Scientist: What surface does this minibinder cover? The target is a putative enzyme from Bacteroidota: MNIDQLKYPIGQFNCPEIITDDILSTWISEIQHFPEQIVAVTDGLSKEELHWKYRPYGWNIKQVVHHCADSHSNALIRFKLALTENNPTIKPYAEDVWAELSDGTDDDISYSLLILKGLHHKWHLLMVNMDEKDWEKTYFHPESNKSFTLKSVAGLYAWHCNHHLAHIKQALLHKNNF

The starting binder is: QVERIMALPRSEQYQVLIRIANRLVAEDPDSPEAREIARLLRSEPDASDDDLAWSDATRAEYDARKRRFLERVL

Here is the predicted structure of the unmutated complex.
């Protein structure tokens, strides 16, 4: 079993050097449609199935769903900070610790799915009203000691949506064998 | 022995940690060692939206935790 393929079923995000309007439009569409896709892959799952892991000692399906809500909540806030401030420093969060909190281990994923539905609507509305200057705005990530354009961040989160959809599908394919 | 493991590519270090975790869990899944290695394996960057953002300091701290754990169990 190739562990790199288990961790990165669609590979890591590699931001293109030139982000064309067509590429950006594709990323916006992927972010827009993520809530319906994650609902589709999790619809009808039992409590047992929600405990299946996508890799040895990794997260289970319910933790992946709750993590997406946590991660994309932070992403929307970071977008707004970058749009309203000059290269603001965002606060990193400990996603592995958050995934072990009581709301991150809740067997009822419906509330995180509701958060994603509302949050991705707001995020999409924000993105489709951004002009070229808006997409070049940045935030500073203190862990990487780098600034990132919102254009590149949209690519990261389009990948992140597909990355975790692939994790859920992988956990279902391997069942309770991790 | 620890230096050899830490010199491996990160994915190969992960495979070594999985083998150690399987052994520790088979002996006693509630032991401090089994719990600690499970946390190390969960913290391996692959699920994080900030995976590209790890600083050299954060990476070094994680690797130091990994090294200290291996020194205790090997």
């Amino acid at each position: 079993m190739n562990i790199d393929q288990l961790k990165y079923p669609i590979g890591q995000f590699n931001c293109p050097e030139i982000i064309t309007d067509d590429i950006l439009s594709t990323w916006i569409s992927e972010i827009q449609h993520f809530p319906e896709q994650i609902v589709a892959v999790t619809d009808g799952l039992s409590k047992e199935e929600l405990h299946w892991k996508y890799r040895p000692y990794g997260w289970n399906i319910k933790q992946v769903v709750h993590h997406c809500a946590d991660s994309h909540s932070n992403a929307l806030i970071r977008f707004k900070l970058a749009l309203t401030e000059n290269n603001p420093t965002i606060k990193p969060y400990a996603e592995d610790v958050w995934a072990e909190l009581s709301d991150g281990t809740d067997d009822d994923i419906s509330y995180s799915l509701l958060i994603l539905k509302g949050l991705h609507h707001k995020w999409h509305l924000l993105m489709v009203n951004m002009d070229e200057k808006d997409w070049e705005k940045t935030y500073f990530h203190p862990e990487s000691n780098k600034s990132f354009t919102l254009k590149s961040v949209a690519g990261l989160y389009a990948w992140h949506c597909n990355h975790h959809l692939a994790h859920i599908k992988q956990a279902l394919l391997h069942k309770n064998n991790f | 022995q620890v230096e050899r493991i830490m010199a491996l590519p990160r994915s190969e270090q992960y495979q070594v940690l999985i083998r150690i975790a399987n052994r520790l869990v088979a002996e006693d899944p509630d032991s401090p060692e089994a719990r600690e290695i499970a946390r190390l394996l969960r913290s391996e960057p692959d699920a994080s939206d900030d995976d590209l953002a790890w600083s050299d300091a954060t990476r070094a701290e994680y690797d130091a935790r990994k090294r200290r754990f291996l020194e205790r169990v090997l």

Colleague: It spans the target's N-terminal region, neighbouring loops and histidine-bearing helices, using its own helices and a long loop. These structures and binding outcomes all come from computer prediction, not measurement. Mutated positions are always the binder's, and the partners they contact are the target's.

Scientist: Does binding survive p.Ala47Asn + p.Thr58Arg intact?

Colleague: Yes, and predicted binding improves, making this the working design. Loop residue 47 stays against Trp59, trading backbone hydrogen bonds to His67 and His164 for a hydrogen bond to Tyr54. In helix 4, Arg58 replaces a Glu143 hydrogen bond with a Glu95 salt bridge, plausibly suiting that acidic patch.

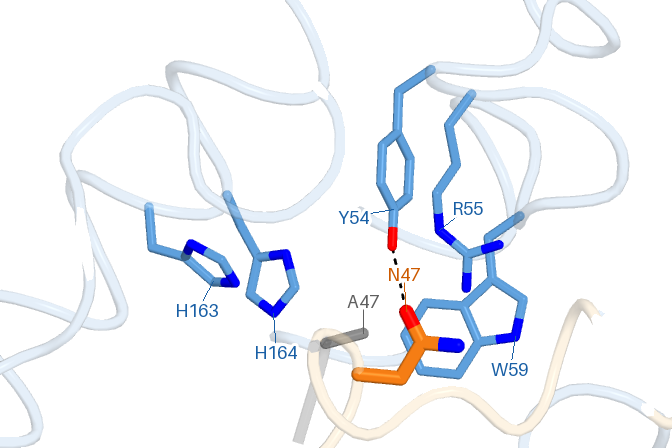
p.Ala47Asn near Tyr54 and Trp59, with the old side chain gray, the new orange and target residues blue. Here and below, any dashes link polar atoms that lie close in one sampled model; the discussion ignores those that don't recur across predictions.

Scientist: Does p.Arg42Lys + p.Arg58Asn tend to improve or spoil binding?

Colleague: It tends to spoil it in the predictions. Lys42, in helix 3, keeps the Glu100 salt bridge but loses a backbone bond to Arg55. Neutral Asn58 exchanges the Glu95 salt bridge for a Glu143 hydrogen bond. Both arginines stay.

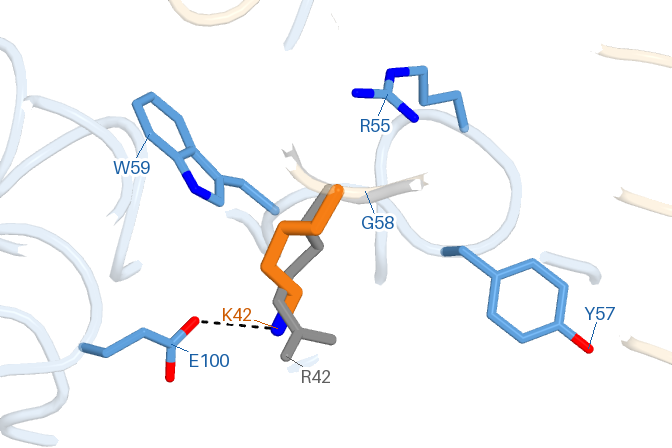
p.Arg42Lys near Arg55, Trp59 and Glu100.

Scientist: Does p.Val25Tyr + p.Asp49Ala improve complementarity?

Colleague: No, predicted binding is about unchanged, and neither carries forward. Residue 25, in helix 2, rests on Tyr57 either way. Loop Ala49 loses hydrogen bonds to Ser71 and Tyr93 but removes a negative charge near Glu95, perhaps an even trade.

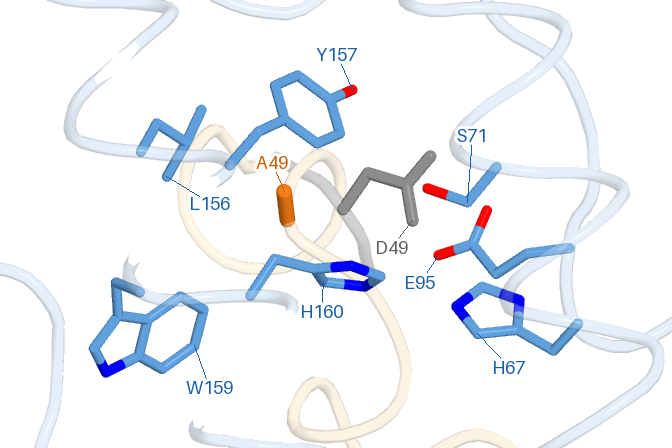
p.Asp49Ala near Ser71, Glu95 and Tyr157.

Scientist: p.Tyr14Phe + p.Asp51Leu: keep or toss?

Colleague: Keep both; predicted binding improves. Phe14, in helix 2, loses hydrogen bonds to Arg55 and Pro56 but still lies against Ile3 and Arg55. Loop Leu51 gives up a Tyr8 hydrogen bond to meet Phe148 and Leu156, a hydrophobic match that may explain the gain.

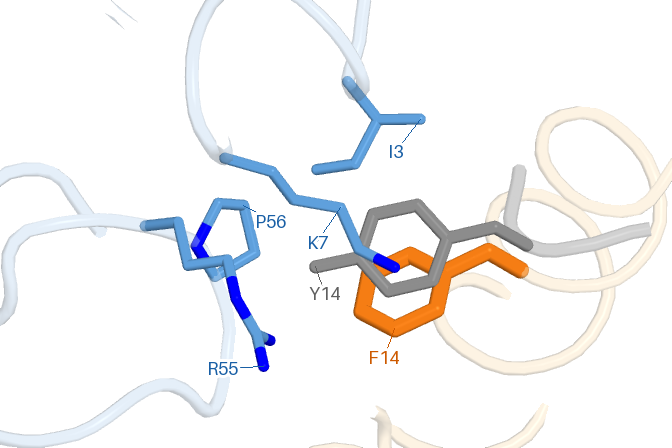
p.Tyr14Phe near Ile3, Arg55 and Pro56.

Scientist: Does p.Leu41Val + p.Ser43Leu do anything to binding?

Colleague: Yes, it greatly weakens predicted binding, so both go. Val41, in helix 3, retains the Arg55 and Tyr57 contacts. Loop Leu43 cannot reproduce serine's hydrogen bond to Asp96 and sets a greasy group against that charge, a possible cause.

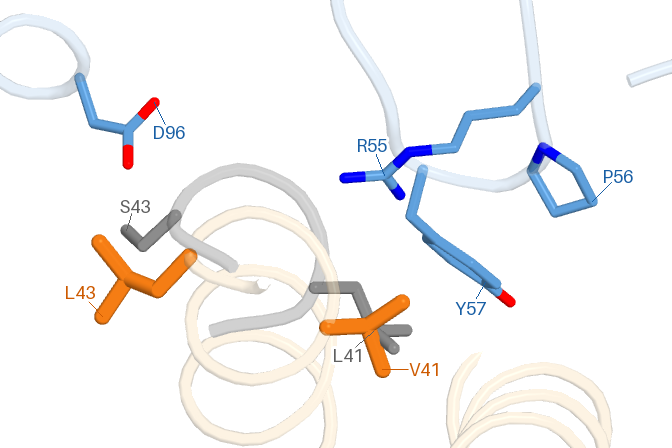
p.Leu41Val + p.Ser43Leu near Arg55, Tyr57 and Asp96.

Scientist: Does binding come through p.Val25His + p.Arg58Gln intact?

Colleague: No, it is predicted to weaken, and neither stays. Residue 25 only grazes Tyr57, before and after. Gln58 hydrogen-bonds to Glu143, where arginine merely rested, but binder Ser55 loses its hold there. Losing positive charge beside acidic residues may also matter.

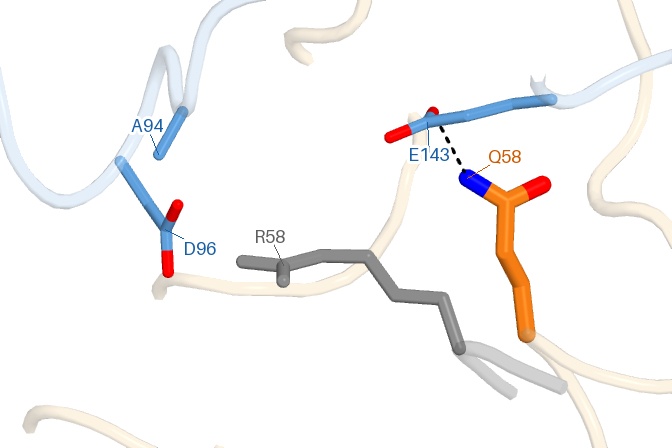
p.Arg58Gln near Asp96 and Glu143.

Scientist: Does p.Asn22Asp + p.Asp49Gly help or harm?

Colleague: It helps predicted binding, and both join the working design. Asp22, in helix 2, preserves the hydrogen bonds to Tyr57. Asp49 has no stable partner by now, and glycine only brushes Leu156, so the contacts leave the gain unexplained.

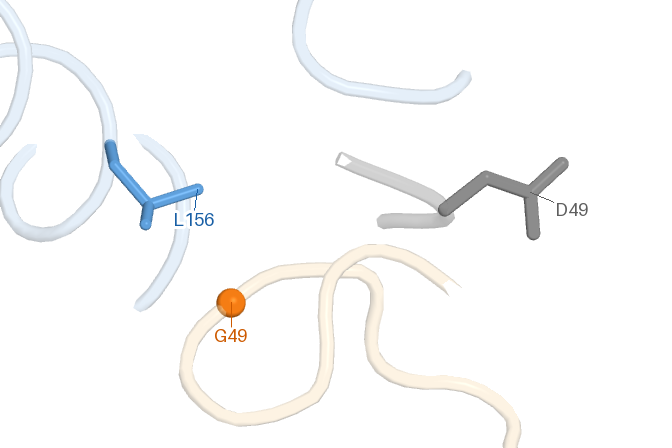
p.Asp49Gly near Leu156, with the old binder overlaid on the new pose.

Scientist: Is the fit better with p.Asp46Met + p.Gly49Val?

Colleague: No, predicted binding worsens sharply, so both are dropped. Loop Asp46 forms salt bridges with Lys7 and Arg55 and a hydrogen bond to Tyr54. Methionine loses all of these, probably the main cost. Val49 finds no lasting partner.

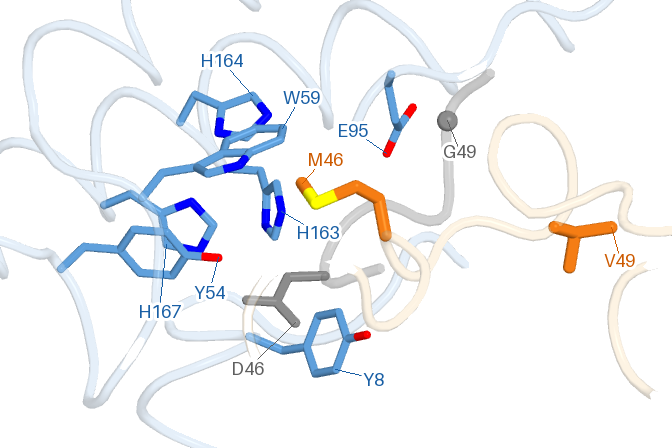
p.Asp46Met + p.Gly49Val near Tyr8, Tyr54 and Glu95.

Scientist: Keep or toss p.Ala38Asn + p.Ser55Asn?

Colleague: Toss; predicted binding worsens. Asn38, in helix 3, presses closer to Tyr57, while binder Ala21 loses its backbone bond there. Loop Asn55 bonds to Glu143's backbone and meets Ser144, but binder Asp46 loses its Lys7 salt bridge. The larger side chains may disturb other contacts.

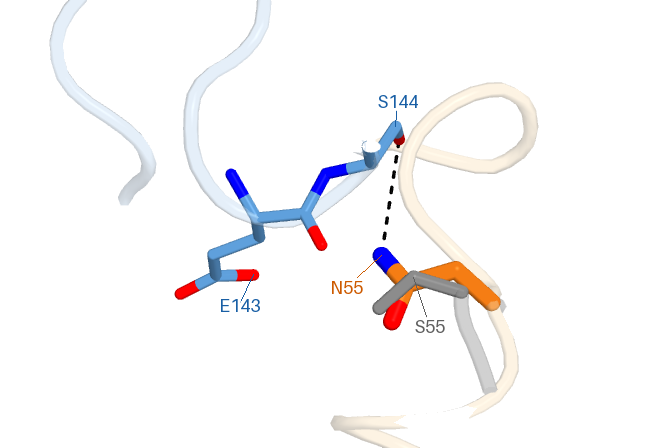
p.Ser55Asn near Glu143 and Ser144, with the old binder overlaid on the new pose.

Scientist: Does p.Glu44Asp + p.Asp50Tyr affect binding at all?

Colleague: Yes, it weakens predicted binding, so neither stays. In the loop, Asp44 retains the Lys7 salt bridge. Tyr50 abandons aspartate's Arg78 salt bridge and hydrogen bonds for packing around Phe13 and Phe148, and the binder shifts. That packing seems poor compensation.

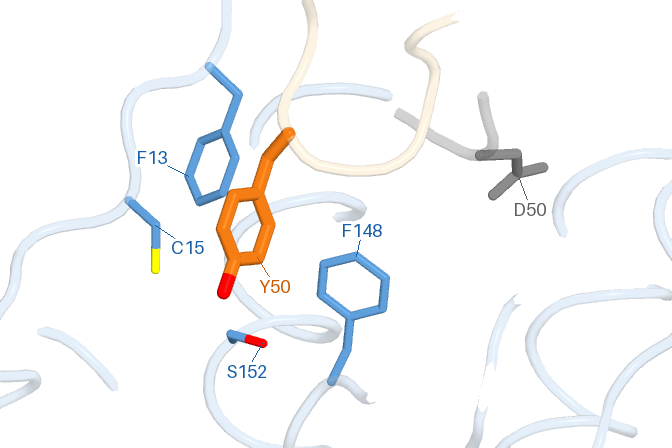
p.Asp50Tyr near Phe13 and Phe148, with the old binder overlaid on the new pose.

Scientist: Does binding withstand p.Glu44Ser + p.Ser48Gly?

Colleague: Yes, and it is predicted to improve, so both are adopted. Ser44 turns the Lys7 salt bridge into a hydrogen bond. Loop residue 48, previously in faint contact, now bonds through its backbone to His67 and His160 as the binder shifts. Glycine may allow a closer approach.

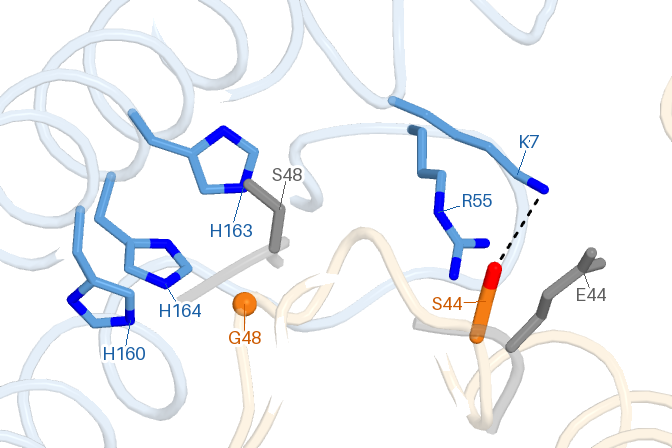
p.Glu44Ser + p.Ser48Gly near Lys7 and His160, with the old binder overlaid on the new pose.

Scientist: Would p.Ser11Thr + p.Ala21Val improve or spoil binding?

Colleague: Spoil it, by prediction, so both go. In helix 2, Thr11 gains a hydrogen bond to Asp4, but Val21 and binder Asp22 lose their backbone bonds to Tyr57. Branched valine may crowd that spot.

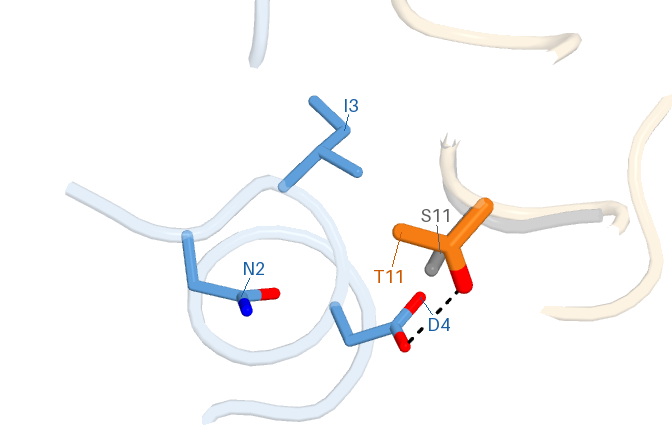
p.Ser11Thr near Ile3 and Asp4.

Scientist: Does p.Ser11Tyr + p.Asp50Glu make the surfaces match better?

Colleague: No, modelled binding worsens, and both are discarded. Tyr11, like serine, hardly reaches Ile3 or Asp4. Glu50 keeps Arg78 and His141 but loses Pro92 and the bond to Tyr93's backbone, suggesting that length matters alongside charge.

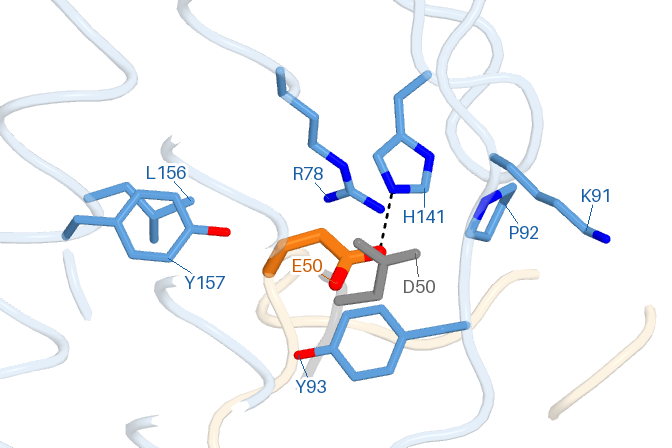
p.Asp50Glu near Arg78, Tyr93 and His141.

Scientist: And p.Ser11Glu + p.Gln15Asn, keep or toss?

Colleague: Either; predicted binding is essentially unaffected, and the working design stands. Glu11 gains a hydrogen bond to Asn2 but sits near the like charge of Asp4. Shorter Asn15, also in helix 2, loosens its contact with Ile3. These effects may cancel.

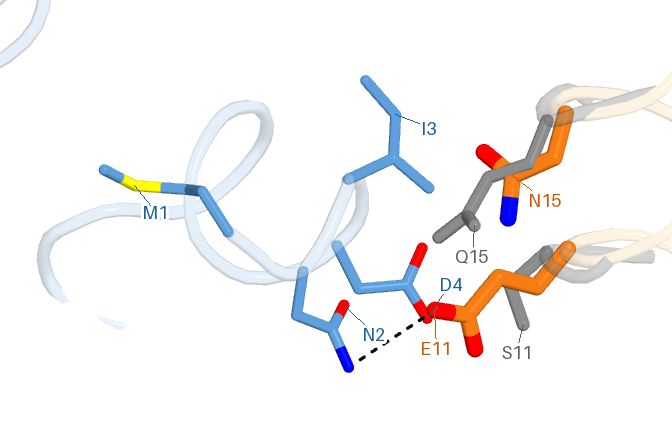
p.Ser11Glu + p.Gln15Asn near Asn2, Ile3 and Asp4.

Scientist: Does p.Asp50Gln + p.Leu51Arg change binding?

Colleague: Yes, predicted binding falls steeply, so neither is kept. Neutral Gln50 loses every stable contact, including Arg78. Arg51 moves from His141 and Glu143 toward Phe13 and Phe148. Binder residues 47 and 48 also release His67, suggesting wider disruption of the loop.

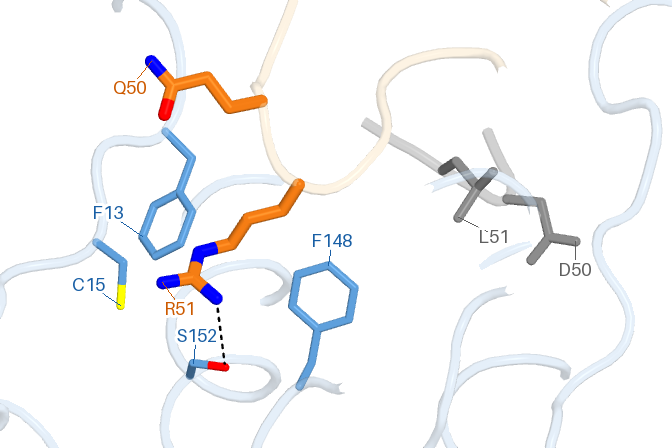
p.Asp50Gln + p.Leu51Arg near Phe13 and Phe148, with the old binder overlaid on the new pose.

Scientist: Is binding intact after p.Asp46Tyr + p.Asp50Glu?

Colleague: No, it is predicted to be far weaker, and both go. Tyr46 loses Arg55 and Tyr54, keeping only a backbone bond to Tyr8. The binder shifts, and Glu50 pairs with Lys146 instead of Arg78. Displacing both acidic anchors probably unseats the loop.

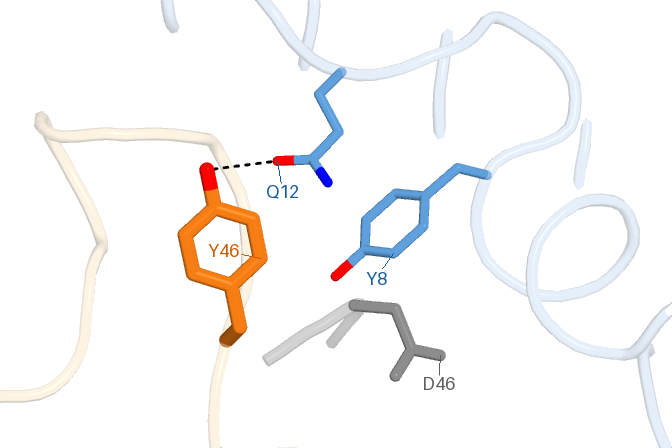
p.Asp46Tyr near Tyr8 and Gln12, with the old binder overlaid on the new pose.

Scientist: Does p.Ile18Val + p.Asn47Ser tend to help or hurt?

Colleague: It tends to hurt predicted binding, so neither stays. Smaller Val18, in helix 2, keeps Pro56 and Tyr57 but no longer reaches Ile3. Ser47 keeps Tyr54 and Trp59 but loses the backbone bond to His164. Either loss could contribute.

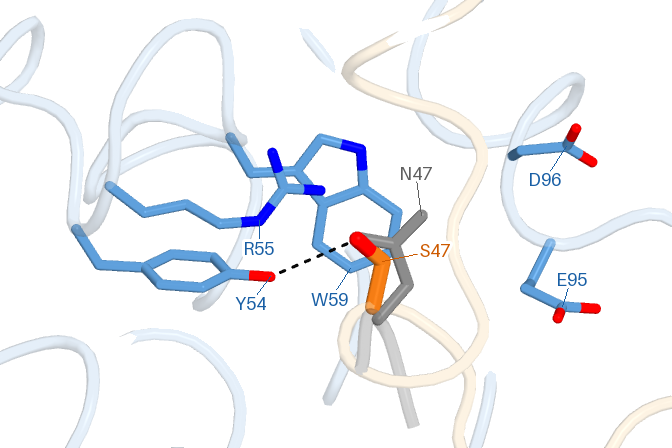
p.Asn47Ser near Tyr54 and Trp59.

Scientist: Which design comes out best?

Colleague: The working design, with p.Tyr14Phe + p.Asn22Asp + p.Glu44Ser + p.Ala47Asn + p.Ser48Gly + p.Asp49Gly + p.Asp51Leu + p.Thr58Arg. It is predicted to bind far better than the start, with a confidently modelled interface: QVERIMALPRSEQFQVLIRIADRLVAEDPDSPEAREIARLLRSSPDNGGDLLAWSDARRAEYDARKRRFLERVL

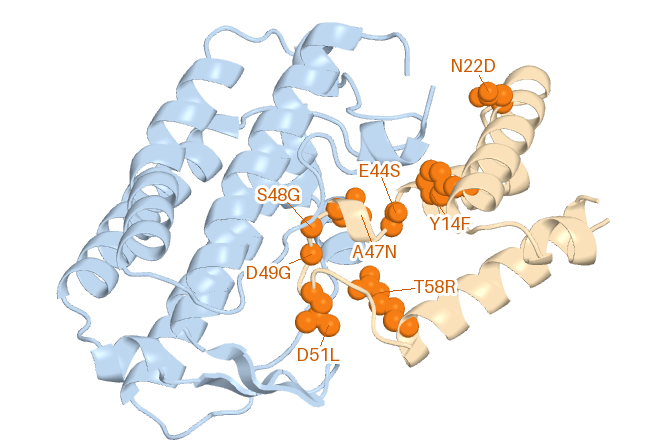
The final complex, with the target pale blue, the binder pale orange and changed side chains as orange spheres.

Scientist: So what does this target want from a binder?

Colleague: Mutations come in pairs here, so individual roles are inferred. The predictions favor aspartates at binder positions 46 and 50, facing the target's Arg55 and Arg78. Between them, they favor Asn47 against Tyr54 and Trp59, then glycines at 48 and 49, with the loop backbone reaching the target's histidines. Leucine suits position 51.

They also favor binder Phe14 and Ile18 over the target's Ile3, small Ala21 beside Tyr57, and serines at 43 and 44 bonding to Asp96 and Lys7. Arginines at 42 and 58 complement the target's Glu100, Glu95 and Asp96. The changes to avoid are lengthening or neutralizing either anchoring aspartate, adding bulk at 21 or 43, and removing the positive charge at 58.